# Reading the interface between a minibinder and SpoVG

The target is the bacterial putative septation protein SpoVG: MRITDVRLRTVKNENELKLKAYADVTFEECFVIHGLKVIDGQKGMFVAMPSRKMPDGEYKDIAHPITPELRKDITDSVIAKYKEVMSQEITPIEVVEEEIVEE

The starting design is a 94-residue minibinder: SNSAGEAADIALDAETARPVMVDILEDAAKKAKKKGITDPEEDEDGKYVSPKQVKEFKRLLDKLSPSDISDVFKGFLNEGLSPGQILREVRRRA

Backbone model:
């Protein structure tokens, strides 16, 4: 099953513990999973699948890979996209701030 | 999907969640010390914990099943549990 798009929404609120971004992953140009989460752990980043709270109060993933190969592909694709987006956000900031700093 | 694949996925999720939750509580204890909080265990908002509570938390994590660890972490991710609330959930399941 081929990943054909990854879209990220970075989280910049200091009150969001360890959560760095939300992700949406599109498969085969025709199926999207929403609400994946990028988590920054001390031993590296990982990707949490979307989940919901069941009537008994426990959480269950609403979608998840069932093979190690697909789990790795999802994780690697989402983390690679996160790093790409973060490198783009770092580069342009200096120019904008110099133009508007007068007060 | 089969039960063996689901169990392996839950175990992997638990192994990645453990160090993240430990870091969350360790950071809360460091913040309490830095701000001079004398009784972090009495904080109703659960923003602070004591070093004794961090030690207890690590011990309780060793007793929990991978499924319980995964559920506590998903509660944090979906509901924004505070460090004190994370500890309370682990206590309840232990």
């Amino acid at each position: 099953m081929r990943i054909t798009d990854v879209r990220l929404r970075t989280v910049k609120n200091e009150n969001e513990l360890k959560l760095k971004a939300y992700a949406d992953v599109t498969f085969e140009e025709c199926f999207v999973i929403h609400g994946l989460k990028v988590i920054d752990g001390q031993k590296g980043m990982f990707v949490a699948m979307p989940s919901r709270k069941m009537p008994d109060g426990e959480y269950k993933d609403i979608a998840h890979p069932i093979t190690p190969e697909l789990r790795k592909d999802i994780t690697d694709s989402v983390i690679a996209k996160y790093k790409e987006v973060m490198s783009q956000e770092i580069t342009p900031i200096e120019v904008v701030e110099e133009e508007i700093v007068e007060e | 999907s089969n039960s063996a694949g689901e169990a392996a996925d839950i175990a992997l999720d638990a192994e990645t969640a453990r160090p993240v939750m430990v870091d969350i509580l360790e950071d809360a204890a460091k913040k309490a010390k830095k701000k001079g909080i004398t009784d972090p265990e009495e904080d109703e908002d659960g923003k602070y914990v004591s070093p004794k509570q961090v030690k207890e938390f690590k011990r309780l994590l060793d007793k929990l099943s991978p499924s319980d660890i995964s559920d506590v972490f998903k509660g944090f991710l979906n509901e924004g549990l505070s460090p004190g609330q994370i500890l309370r959930e682990v206590r309840r399941r232990a």

The site on SpoVG has a hydrophobic patch, strand residues Ile39 and Phe46, among charged residues that include Lys18, Glu58, Asp61 and Arg71. The binder's first helix runs from target His64 and Arg71 across this patch to Lys18. Its third helix meets both the patch and the strand carrying target Tyr59.

All structures and outcomes here are computed, and none has been checked by experiment. Each mutant is made from and compared with the current lead, initially the starting design.

## 1. Position 71

Problem: What follows from changing binder aspartate 71 to asparagine, in the third helix?

Solution: The modelled interface improves, and the edit is kept. Asp71 sat near another negative charge, target Glu58. Asn71 hydrogen-bonds to that glutamate and retains the bond to the backbone of target Tyr59. A neutral amide of similar shape probably relieves the repulsion.

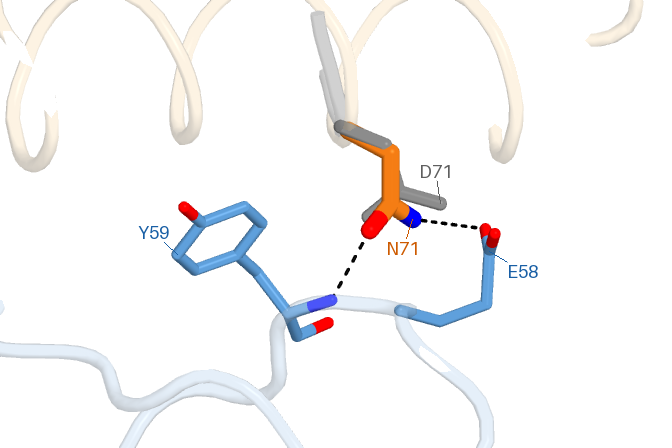
Aspartate 71 to asparagine, with the old side chain gray, the new one orange, and target Glu58 and Tyr59 blue. Each close-up shows one of several predicted models, with close polar atoms joined by dashes; only those that persist from model to model count as bonds in the text.

## 2. Position 73

Problem: How does the binder respond to phenylalanine 73 to histidine, in the same helix?

Solution: Its modelled interface deteriorates, so Phe73 stays. Either ring touches target Phe46, but the more polar histidine likely suits the hydrophobic patch less well. Binder Asp23 also loses a hydrogen bond to target Gln42.

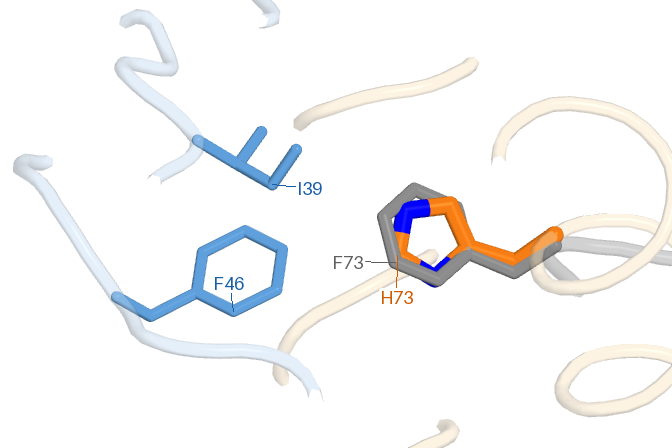
Phenylalanine 73 to histidine, beside target Ile39 and Phe46.

## 3. Position 93

Problem: What does arginine 93 to serine do in the binder's fourth helix?

Solution: The modelled interface holds steady, and Arg93 remains. Serine gives up the salt bridge to target Glu58, and binder Asn71 loses its hydrogen bond to the same residue. Neither link appears essential.

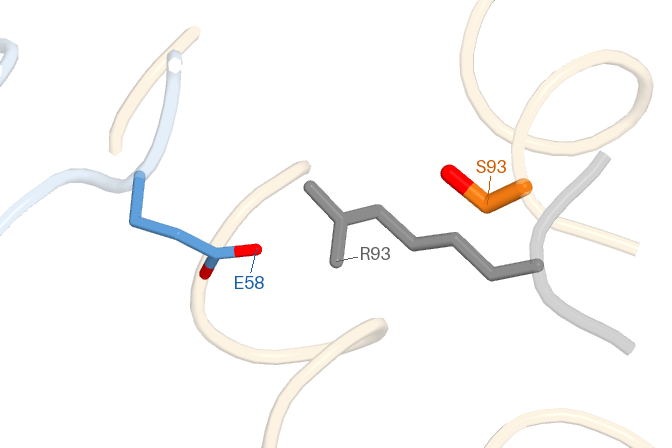
Arginine 93 to serine, with target Glu58.

## 4. Positions 9 and 16

Problem: How does a mutant fare with two first-helix edits, aspartate 9 to tyrosine and threonine 16 to lysine?

Solution: It improves the modelled interface and becomes the current lead. Asp9 made a hydrogen bond to target His64 and a salt bridge to Arg71. Tyr9 instead hydrogen-bonds to target Asp61 and lies against His64 and Pro65. Lys16 touches target Phe46, as threonine did. The broad tyrosine ring may help, but neither edit is tested alone.

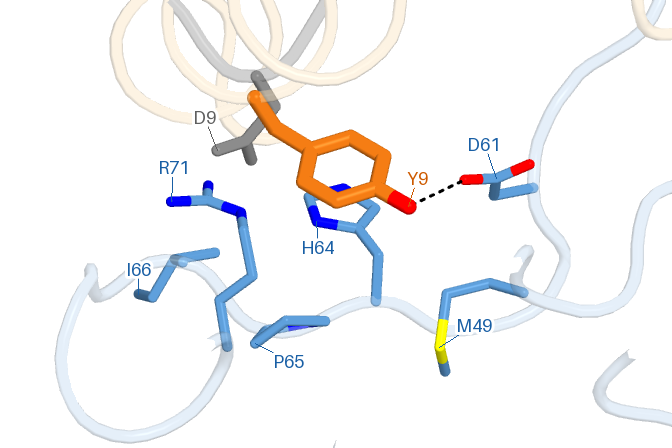
Aspartate 9 to tyrosine, among target Met49, Asp61, His64, Pro65, Ile66 and Arg71.

## 5. Position 31

Problem: Farther along that helix, what comes of lysine 31 to arginine?

Solution: Little changes in the modelled interface, and Lys31 stays. Arginine still touches target Glu16 but lacks lysine's salt bridge, suggesting that this pairing contributes little.

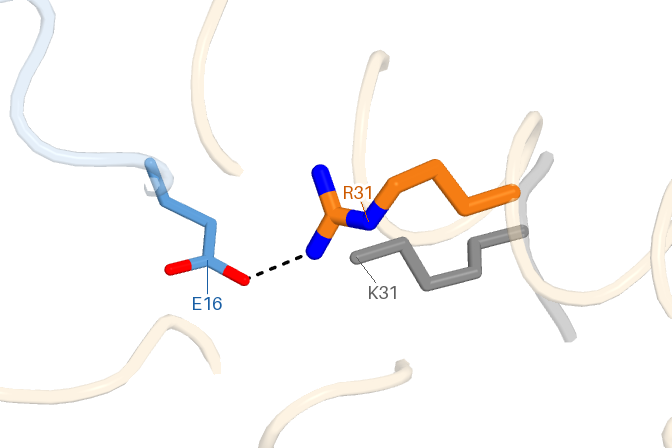
Lysine 31 to arginine, near target Glu16.

## 6. Position 74

Problem: What about lysine 74 to arginine, in the binder's third helix?

Solution: The modelled interface is comparable, so the current lead stands. Both side chains rest against target Tyr59 and form a salt bridge with Asp61, so either cation seems adequate.

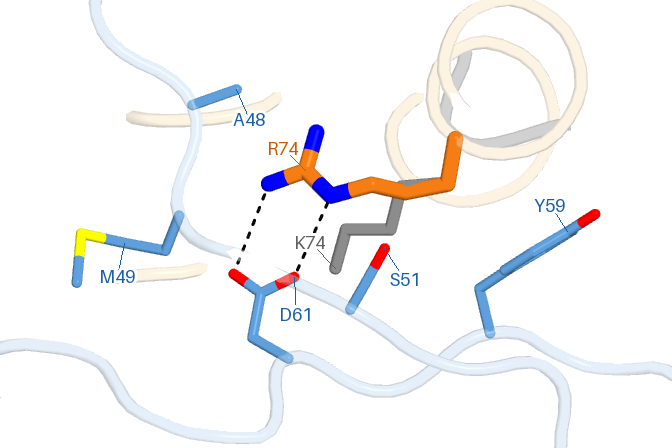
Lysine 74 to arginine, with target Ala48, Met49, Ser51, Tyr59 and Asp61.

## 7. Position 23

Problem: What is the effect of aspartate 23 to threonine, in the binder's first helix?

Solution: The modelled interface stays level, and Asp23 is retained. Aspartate hydrogen-bonds to the backbone of target Gln42, whereas threonine touches target Lys18. One contact may offset the other.

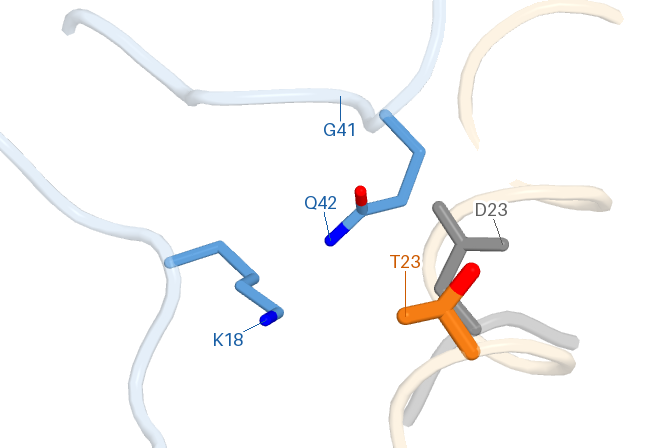
Aspartate 23 to threonine, near target Lys18, Gly41 and Gln42.

## 8. Position 19

Problem: How does proline 19 to tyrosine play out in the same helix?

Solution: It leaves the modelled interface much as it was and is not adopted. Proline only grazes target Lys43, while tyrosine makes fuller contact with that loop residue, to no evident benefit.

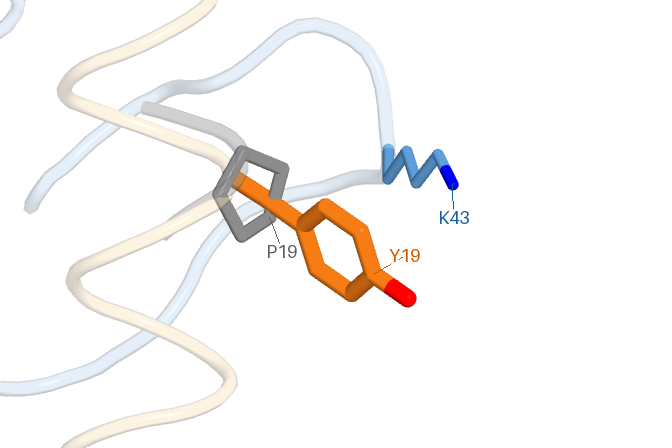
Proline 19 to tyrosine, beside target Lys43.

## 9. Position 12

Problem: What happens on changing leucine 12 to tyrosine, also in the first helix?

Solution: The modelled interface improves, and Tyr12 joins the current lead. Both residues lie against target Arg71, so the contacts alone do not explain the gain. A polar aromatic side chain may complement arginine's charged group better than leucine can.

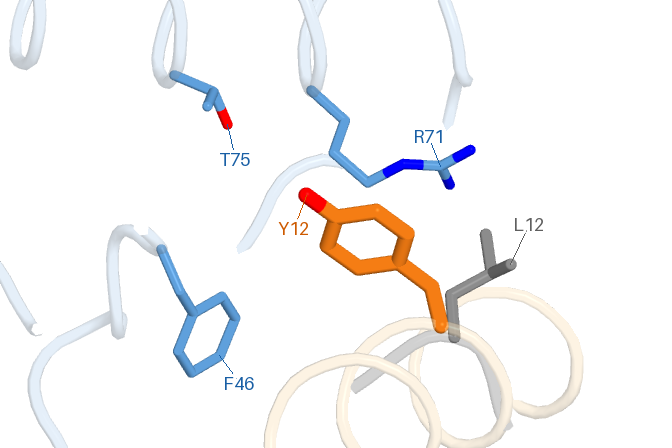
Leucine 12 to tyrosine, with target Phe46, Arg71 and Thr75.

## 10. Position 20

Problem: Two turns along, what does valine 20 to alanine do?

Solution: The modelled interface is essentially unchanged, and Val20 stays. Valine touches target Lys18 and Ile39, while alanine meets Phe46. Either small nonpolar group apparently fits.

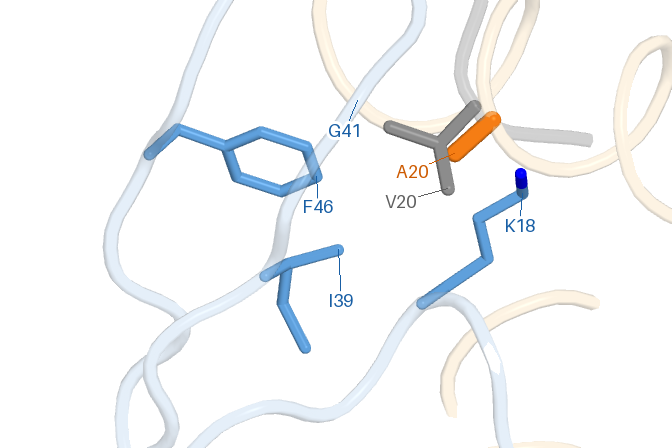
Valine 20 to alanine, among target Lys18, Ile39, Gly41 and Phe46.

## 11. Position 76

Problem: In the binder's third helix, what results from phenylalanine 76 to tyrosine?

Solution: This edit improves the modelled interface and is carried forward. Phe76 has no consistent target contact at this stage. Tyr76 settles against target Leu17 and Lys18 and hydrogen-bonds to the Lys18 backbone, so the added hydroxyl plausibly anchors the ring.

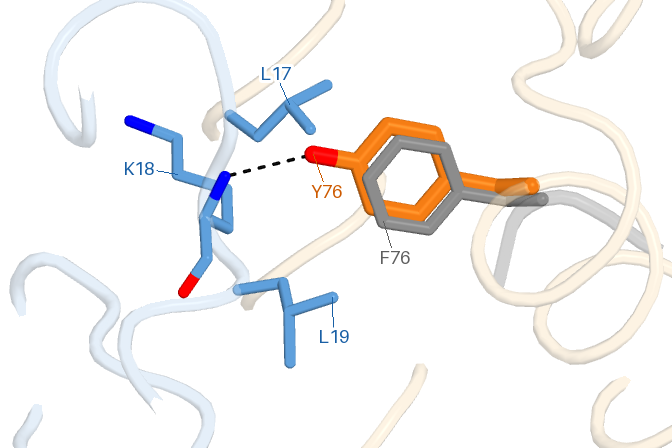
Phenylalanine 76 to tyrosine, beside target Leu17, Lys18 and Leu19.

## 12. Position 27

Problem: How does the binder fare with aspartate 27 to alanine, in its first helix?

Solution: The modelled interface deteriorates, and Asp27 is kept. Alanine loses the salt bridge to target Lys18 and finds no lasting contact, while binder Phe73 loses touch with target Ile39. The charge pair may help seat the binder.

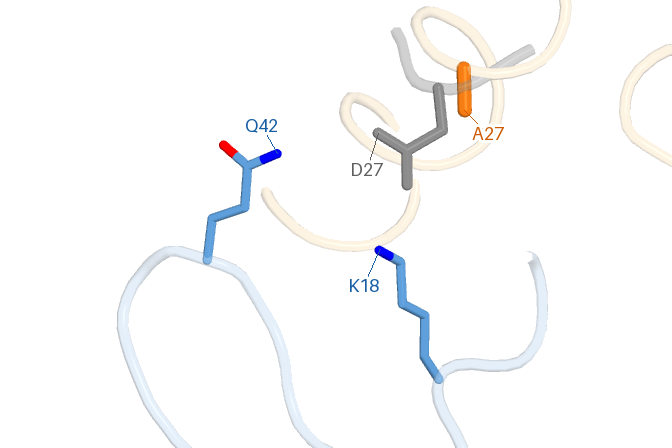
Aspartate 27 to alanine, with target Lys18 and Gln42.

## 13. Position 13

Problem: Earlier in that helix, what follows from aspartate 13 to leucine?

Solution: The modelled interface improves, making this mutant the current lead. Asp13 has no stable target partner by now, whereas leucine reaches target Phe46, probably extending the hydrophobic contact. Nearby, binder Tyr9 switches its hydrogen bond from target Asp61 to the Met49 backbone, and binder Glu6 trades a hydrogen bond to target His64 for a salt bridge with Lys60.

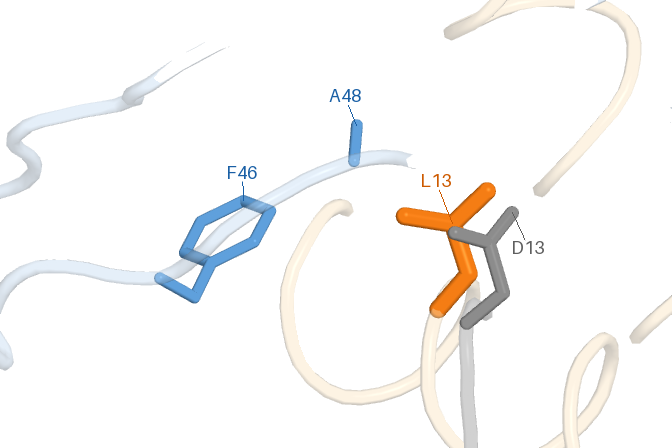
Aspartate 13 to leucine, near target Phe46 and Ala48.

## 14. Position 77

Problem: What does leucine 77 to tyrosine do in the binder's third helix?

Solution: The modelled interface holds level, so Leu77 remains. Tyrosine keeps the contacts with target Lys37 and Ile39 and adds Ala48, but binder Leu13 loses target Phe46. These shifts may cancel.

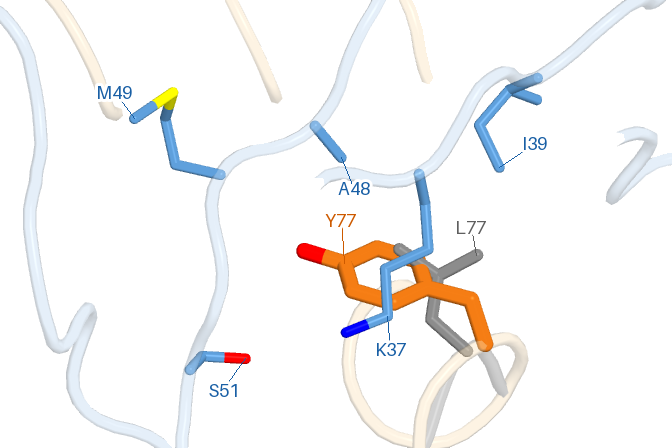
Leucine 77 to tyrosine, among target Lys37, Ile39, Ala48, Met49 and Ser51.

## 15. Position 2

Problem: What comes of asparagine 2 to glutamine, in the binder's opening loop?

Solution: The modelled interface is about the same, and the edit is set aside. Asparagine brushes target His64 and Ile66, and glutamine only Ile66. Such faint contacts probably matter little.

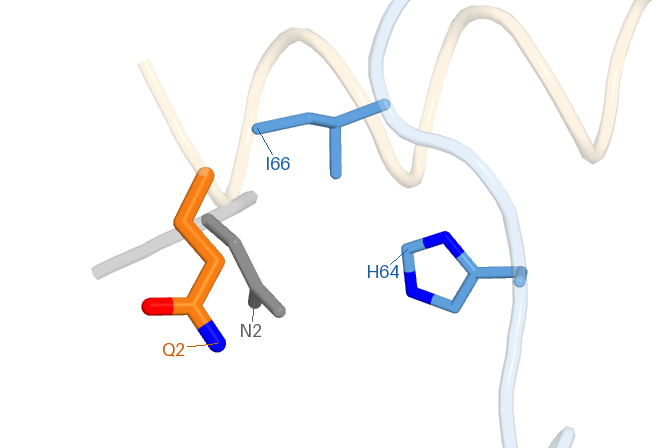
Asparagine 2 to glutamine, near target His64 and Ile66.

## 16. Position 12

Problem: How does tyrosine 12 to aspartate, in the binder's first helix, compare?

Solution: The modelled interface holds steady, and Tyr12 stays. Aspartate keeps the contact with target Arg71 and adds a salt bridge to it. A ring and a carboxylate may be similarly useful ways to engage this arginine.

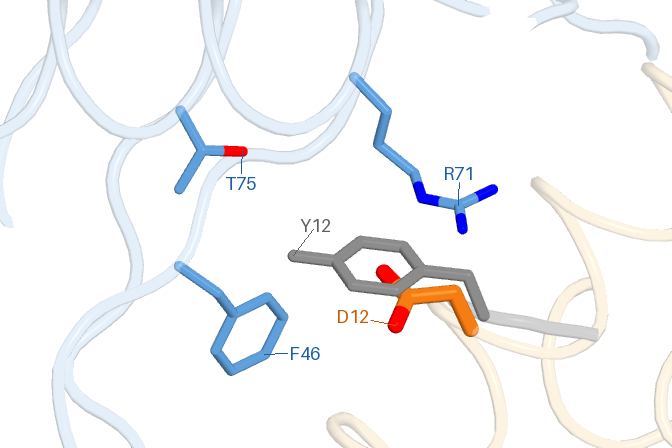
Tyrosine 12 to aspartate, with target Phe46, Arg71 and Thr75.

## The resulting design

The best design overall is mutant 13: SNSAGEAAYIAYLAEKARPVMVDILEDAAKKAKKKGITDPEEDEDGKYVSPKQVKEFKRLLDKLSPSDISNVFKGYLNEGLSPGQILREVRRRA

It carries Tyr9, Tyr12, Leu13, Lys16, Asn71 and Tyr76. Its modelled interface improves greatly on the start and is predicted with confidence.

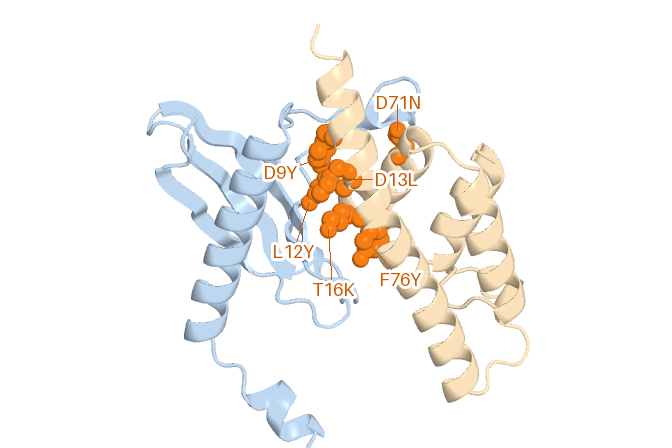
The final complex, with the target pale blue, the binder pale orange, and side chains that differ from the start as orange spheres.

## What SpoVG wants from a binder

The predictions favor nonpolar cover for target Ile39 and Phe46, supplied by binder Leu13, Val20, Phe73 and Leu77, with some freedom of size at positions 20 and 77. Around target Tyr59, the favored design places neutral Asn71, a cation at 74, and the unedited hydrogen-bonding residues Asn78 and Glu79.

Near target Lys18, the predictions favor an acid at binder position 27 and tyrosine at 76. Facing target Arg71, they accept tyrosine or aspartate at 12. Binder Tyr9 and Lys16 are supported only as a pair. The predictions argue against aspartate at 13 or 71, histidine at 73, and removing the salt bridge at 27.